# Shaping a minibinder for an Abiotrophia protein

The target is an FeS cluster biogenesis domain-containing protein from Abiotrophia, possibly just one domain of it.

Target sequence: MNFEFTNQAIDFIQQALSQADSKSYRILMDYVDGNSPYNEDPVGCHCNVMGKYRLLLVADNDPEVPFKLYSSKFETNFQPVYLNPLYDMMFDHQHKIGFDPAYPALTLSSDAGQITPKLPLIVALPNS

Starting binder, 63 residues: SLDDIEERDENIFKVQVQLLRRTRRKHPGDREKSDRAAYYEEIYQREFAEFLREIERLRAAQQ

In silico complex, binder last:
Amino acid sequence: MNFEFTNQAIDFIQQALSQADSKSYRILMDYVDGNSPYNEDPVGCHCNVMGKYRLLLVADNDPEVPFKLYSSKFETNFQPVYLNPLYDMMFDHQHKIGFDPAYPALTLSSDAGQITPKLPLIVALPNS
Amino acid sequence: SLDDIEERDENIFKVQVQLLRRTRRKHPGDREKSDRAAYYEEIYQREFAEFLREIERLRAAQQ
């Protein structure tokens, strides 16, 4: 499984990092469930599974993050992406993490097509 | 527009179903993964049907 970031996606993420304490962080590709960190809405709602994708920026040692669940690591053209292999069926073999300036927002797509037109970026890093 | 929203969400739904069906075909001996993929497909089908009904309701309200 691979993820490729476009230059615009990298710029968007780096701008978010510039406003935070970003010395040591990880990128989590999340399909939201009951164990997902920094989720203000309870997971387990039966009404909408189509919008569960999000990208998290978390500290490498964040005690709120169940890192053992995000045990799959994928090298990229930017930073490694970690995900929970329990949800690997929600992903393709090759992905593009892009940027849509109209929102603005990150996007997620694969060779099969667009997986989500808006990939929320959650910055769970302390402000500097 | 409602037409643009429906087309976008239908395309996303088709992609998700395609990924779940590939999982079932690629791992026929992995019953846990296959059963979980079938479960999520059933939920996606149900939620998309509900979405289409909501789009129909909104179109009727715009007349």

The target's site combines a helical stretch (Asp88, Met89, Met90), strand residues including Tyr53 and Ile115, and surrounding loops. Two binder helices lie against it. All structures and binding changes here come from computation on predicted interfaces, not from measurement.

Each design modifies the working design, initially the starting binder, and its changes carry forward only where stated.

## Design 1

What does Q18V/Y44R/E47D do?

Prediction: Modelled binding is much weaker, with no reliable placement. Binder Tyr44 originally hydrogen-bonds to target Tyr31 and rests against Val49 and Met50. Charged arginine probably suits that nonpolar patch poorly, though the other changes may contribute.

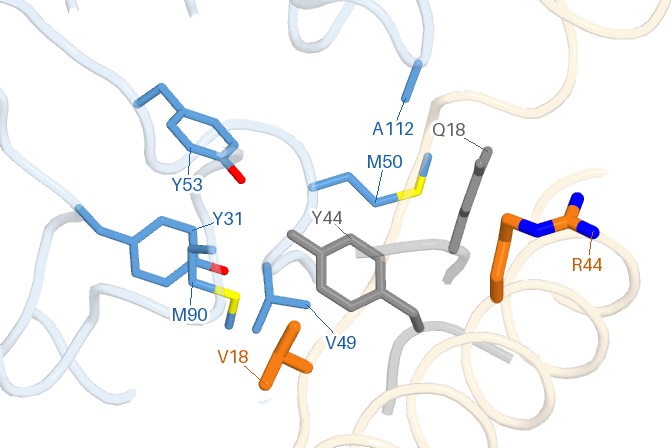
Y44R and Q18V overlaid on the earlier pose (old side chains gray, new orange), with target Val49, Met50 and Ala112 in blue. The close-ups each come from a single predicted structure, whose polar contacts are dashed; a bond that most other predictions lack is treated as absent in the text.

## Design 2

How does L19V/K26R/Y44D fare?

Prediction: It is computed to be strongly unfavorable, leaving the pose uncertain. Valine may fall short of target Phe91, Asp92 and Ile115, which binder Leu19 reaches, while aspartate would put charge beside target Val49 and Met50.

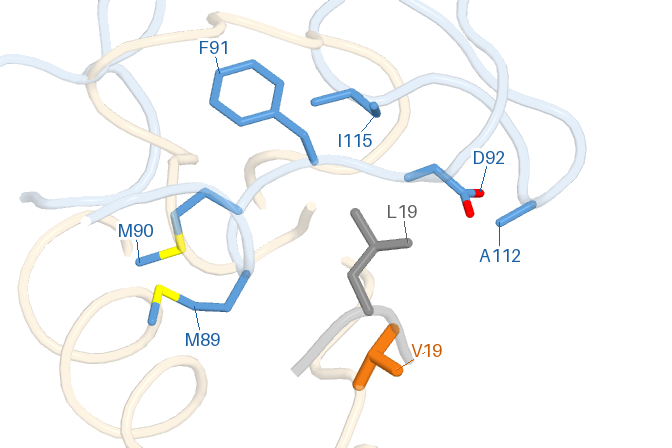
L19V overlaid on the earlier pose, near target Phe91, Asp92 and Ile115.

## Design 3

What follows from L20D/Y40L/Y44I?

Prediction: Expected binding is greatly reduced, and no dependable complex emerges. Binder Leu20 and Tyr40 both meet target Met90 beforehand. Adding charge while removing two aromatic rings plausibly spoils the nonpolar packing.

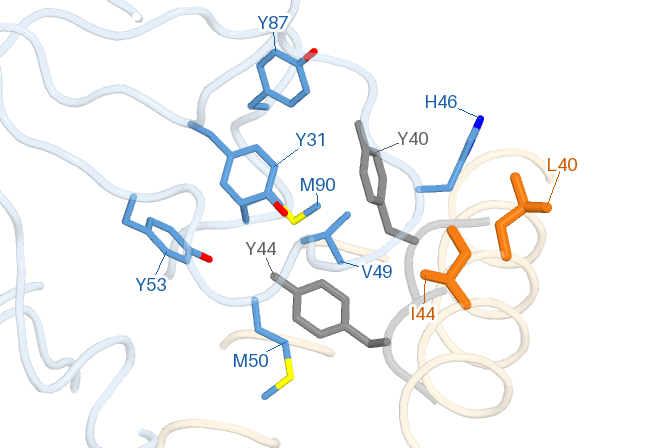
Y44I and Y40L overlaid on the earlier pose, near target Val49, Tyr87 and Met90.

## Design 4

What about R8Q/Q16H/L19I?

Prediction: Computed binding is improved, and all three changes enter the working design. Binder His16 trades glutamine's hydrogen bond to target Tyr53 for one to the Ile115 backbone, and lies against Met50, Tyr53 and Ile115. Binder Ile19 keeps leucine's partners. Binder Gln8 only grazes target Pro117, and binder Tyr44 loses its bond to target Tyr31. Histidine's ring, able to pack and hydrogen-bond, may explain the gain, but is not tested alone.

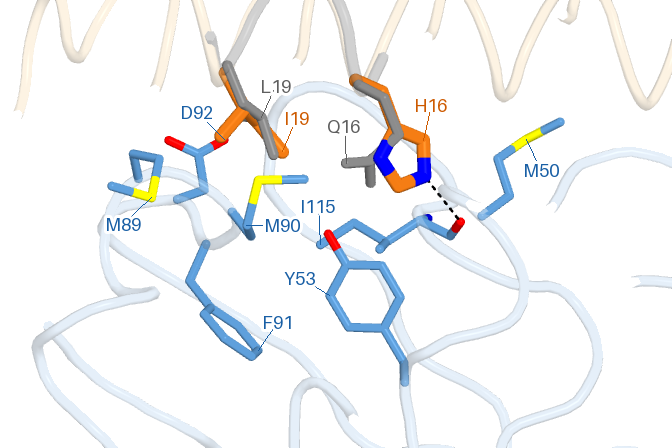
L19I and Q16H beside target Met50, Tyr53, Phe91 and Ile115.

## Design 5

What happens with D9N/V15F/L20F?

Prediction: Modelled binding is far weaker, with the arrangement unresolved. Binder Val15 fits against target residues Ala112 through Ile115, and binder Leu20 against target Met89. Two bulky rings may crowd this face of the first helix.

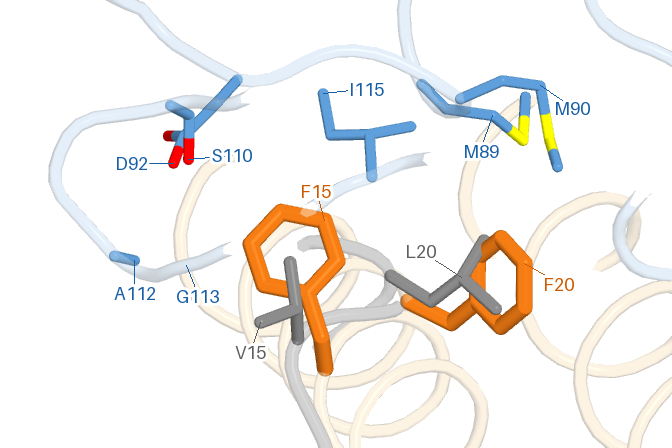
V15F and L20F beside target Met89, Ala112 and Ile115.

## Design 6

How does D9P/L20I/K33M compare?

Prediction: Computed binding is reduced. Binder Met33 cannot make lysine's salt bridge to target Asp88, and binder Ile20 only brushes target Met89. Binder Pro9 makes no lasting contact but may distort the first helix, where Val15 loses touch with target Gln114.

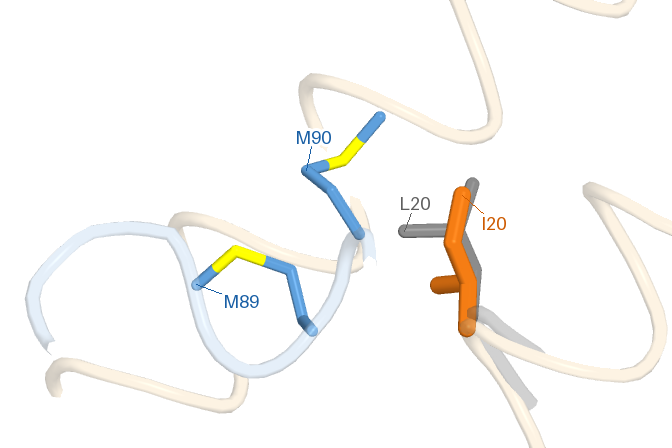
L20I beside target Met89 and Met90.

## Design 7

What does N11Q/L20F/Y44P do?

Prediction: The set is computed to be very unfavorable and cannot be placed reliably. Proline removes the ring covering target Val49 and Met50 and probably disrupts the binder's second helix. Binder Phe20 may add to the cost.

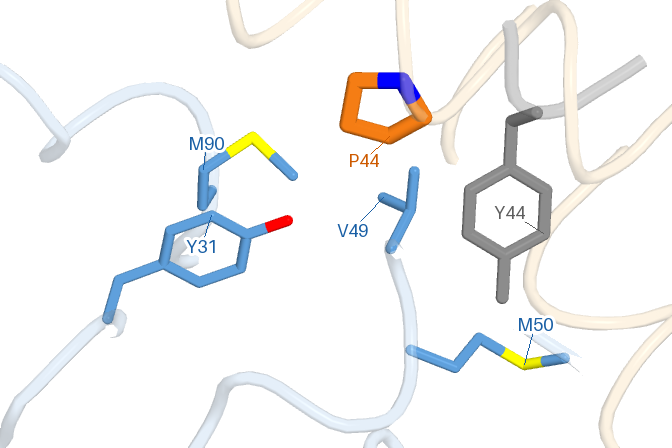
Y44P overlaid on the earlier pose, near target Val49 and Met50.

## Design 8

What comes of I19V/K33N/R36A?

Prediction: Expected binding is sharply reduced, without a trustworthy pose. All three side chains shorten, probably sacrificing packing at target Ile115, the salt bridge to target Asp88, and binder Arg36's hydrogen bond to the target's Leu86 backbone.

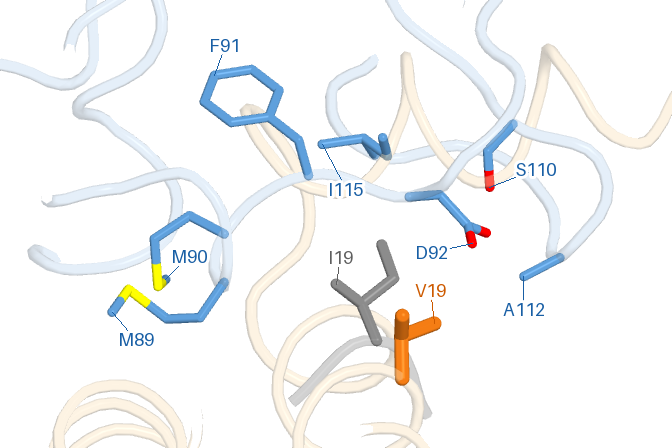
I19V overlaid on the earlier pose, near target Phe91, Asp92 and Ile115.

## Design 9

How does R22K fare?

Prediction: Modelled binding is stronger, so R22K joins the working design. Binder Lys22 keeps the salt bridge to target Asp92 and now also nestles against it. New hydrogen bonds reach the target backbone, from binder Lys26 to Asp88 and Phe91 and from binder Lys33 to Pro85, although binder Ile12 leaves target Met50. The smaller charged group may let the binder settle more snugly here.

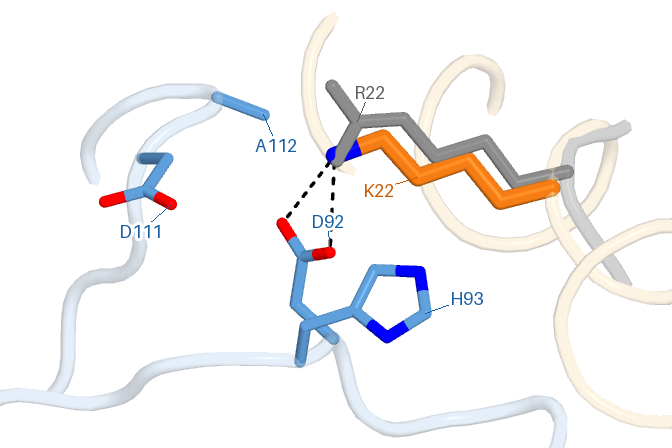
R22K beside target Asp92 and His93.

## Design 10

What about F13K/Q18F/Y44F?

Prediction: Computed binding is much weaker, and the placement is doubtful. Binder Gln18 adjoins target Ala112, where a ring may not fit, while binder Phe13 only skims target Met50. Y44F removes just a hydroxyl. The contacts single out no cause.

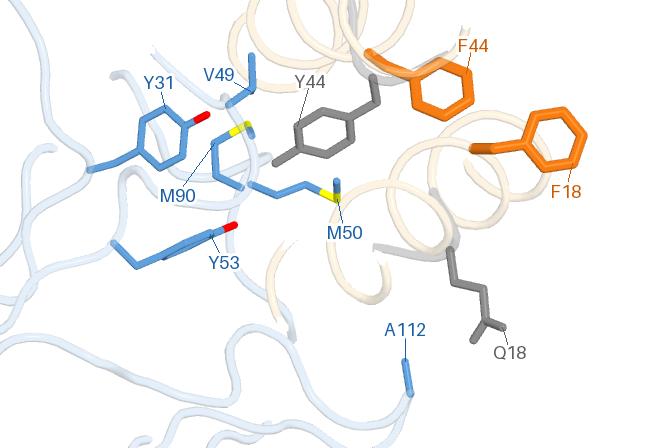
Y44F and Q18F overlaid on the earlier pose, near target Val49, Met50 and Ala112.

## Design 11

What happens with V15T/I43E/Y44F?

Prediction: This is computed to be favorable, and all three changes are kept. Binder Thr15, similar in size to valine, adds a hydrogen bond to the target's Ala112 backbone, a possible source of the gain. Binder Phe44 retains target Val49, Met50 and Met90, while binder Glu43 largely lets go of Val49. Binder Ile12 gains target Met50 and Gln114. Design 10's loss now seems more attributable to F13K or Q18F.

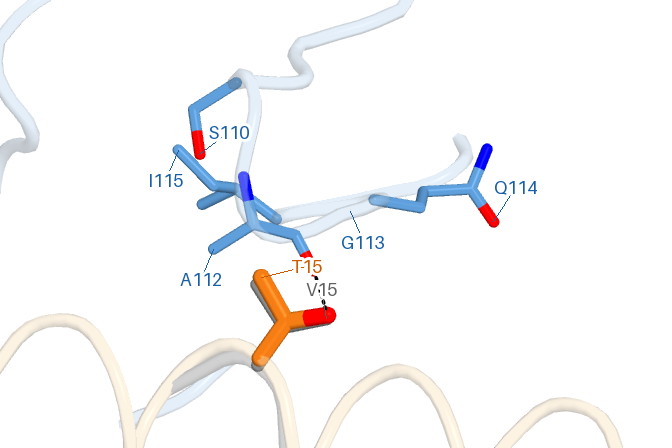
V15T beside target Ala112, Gly113 and Gln114.

## Design 12

How does R36E/A37G/F44Y compare?

Prediction: Expected binding is greatly reduced, with no clear pose. Tyrosine served earlier at binder position 44, so suspicion falls on losing Arg36 and Ala37, which both touch target Met89. Glutamate could be repelled by target Asp88, and glycine could loosen the helix.

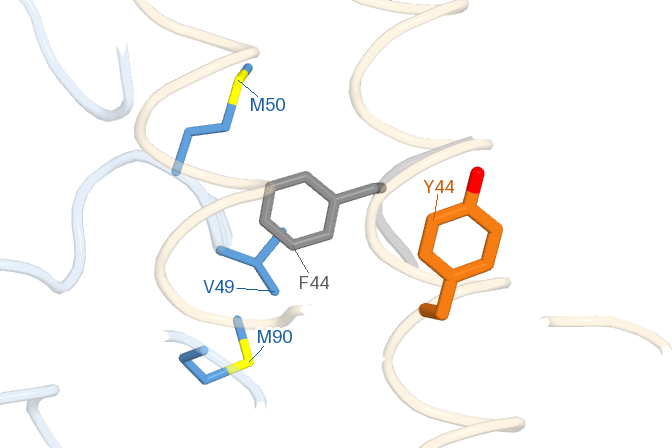
F44Y overlaid on the earlier pose, near target Val49, Met50 and Met90.

## Design 13

What follows from S1G/I12P/H27N?

Prediction: Modelled binding is far weaker, and the complex is poorly defined. Proline may bend the helix where binder Ile12 meets target Met50, Gln114 and Pro117. Binder His27's contact with target Asp88 is also at risk.

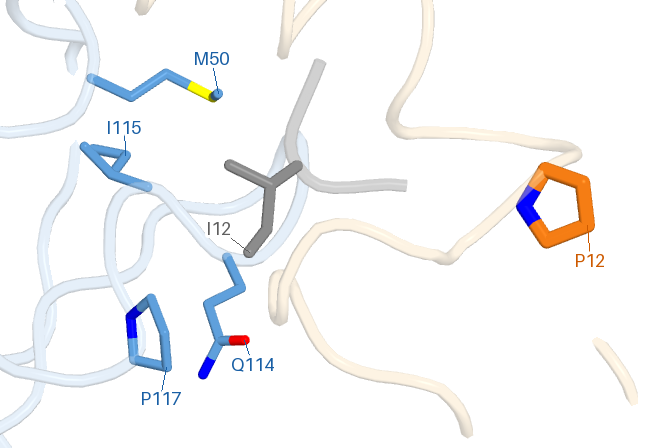
I12P overlaid on the earlier pose, near target Met50, Gln114 and Pro117.

## Design 14

What does I12V/L20F/K22R do?

Prediction: It is computed to be strongly unfavorable. Binder Val12 only grazes isoleucine's partners, and binder Phe20 keeps target Met90 but loses Met89. Binder His16 and Lys26 lose their hydrogen bonds to the target backbone. An extra salt bridge from binder Arg22 to target Asp111 does not compensate.

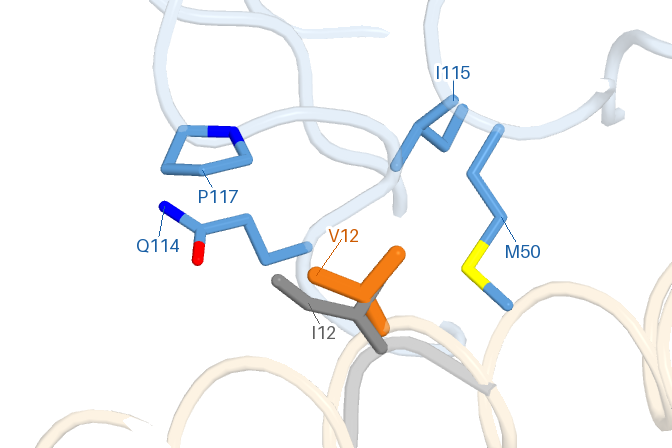
I12V beside target Met50, Gln114 and Pro117.

## Design 15

What comes of Q8T/I19Y/T23F?

Prediction: Computed binding is sharply reduced, leaving new contacts uncertain. Binder Ile19 sits against target Phe91, Asp92 and Ile115, and binder Thr23 against target Met89. Aromatic replacements probably overfill these spaces.

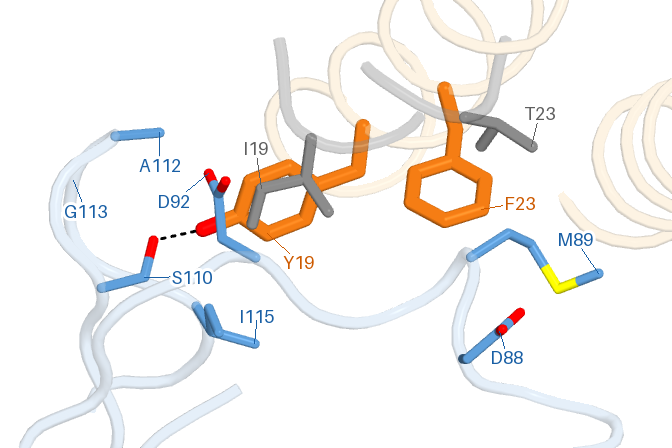
I19Y and T23F beside target Met89, Asp92 and Ile115.

## Design 16

How does F13T fare?

Prediction: Expected binding is much weaker, with no dependable placement. Binder Phe13's glancing contact with target Met50 does not explain this. The large nonpolar ring may support the binder's own fold, which would also fit Design 10.

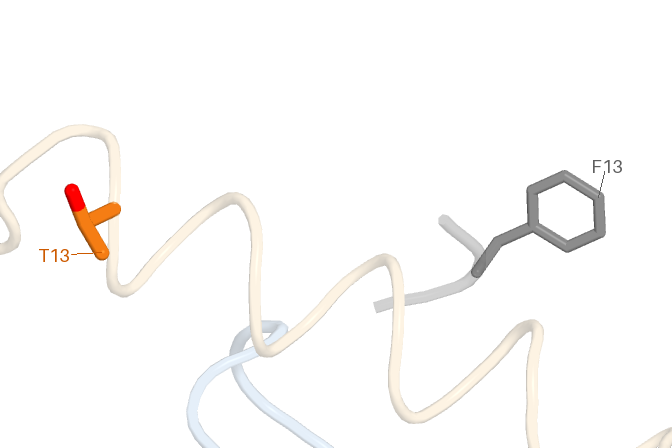
F13T overlaid on the earlier pose, with no target residue close enough to draw.

## Design 17

What about I12V/K22R/K26E?

Prediction: Modelled binding is essentially unchanged, so the working design stays. Binder Val12 keeps only target Gln114, and binder Arg22 still pairs with target Asp92. Binder Glu26 swaps lysine's backbone bonds for a hydrogen bond to target His93, while binder Thr15 gains one to the target's Gln114 backbone, perhaps offsetting losses. Design 14 shares I12V/K22R, making L20F its likeliest liability.

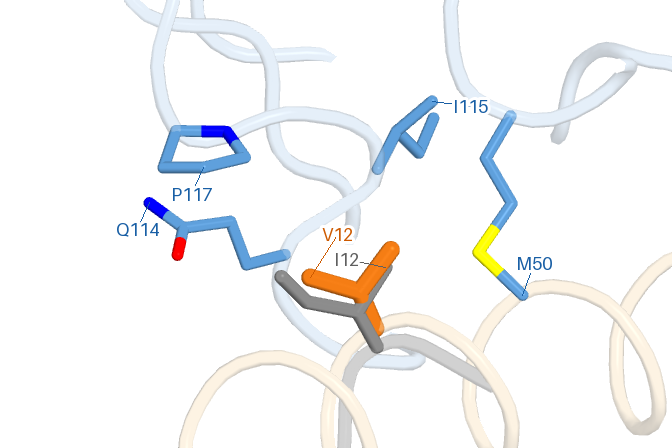
I12V beside target Met50, Gln114 and Pro117.

## What does this target want from a binder?

Design 11 is the best overall, carrying R8Q/V15T/Q16H/L19I/R22K/I43E/Y44F. Its interface is modelled with confidence, and its predicted binding is far stronger than the starting binder's.

Final sequence: SLDDIEEQDENIFKTHVQILRKTRRKHPGDREKSDRAAYYEEEFQREFAEFLREIERLRAAQQ

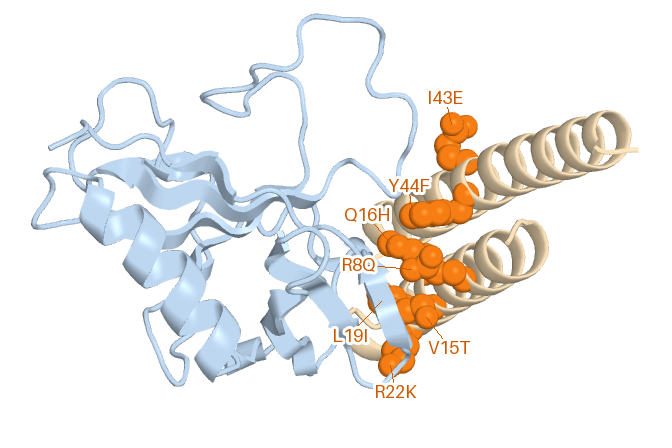
The final complex, with the target pale blue, the binder pale orange and changed side chains as orange spheres.

On the binder's first helix, the predictions favor medium-sized nonpolar residues: Ile12 at target Met50 and Pro117, Ile19 at target Phe91 and Ile115, and Leu20 at target Met89 and Met90. Around them, binder Thr15, His16 and Lys26 hydrogen-bond to the target backbone, and binder Lys22 pairs with target Asp92.

On the second helix, they favor positive Lys33 and Arg36 facing target Asp88 and the Leu86 backbone, with aromatic Tyr40 and Phe44 covering the target's methionine-rich surface.

They favor keeping binder Phe13 and avoiding helical prolines, bulky rings at positions 15, 19, 20 and 23, and charge at 20 or 44. Only R22K and F13T are tested alone, so the other preferences are inferred from grouped changes.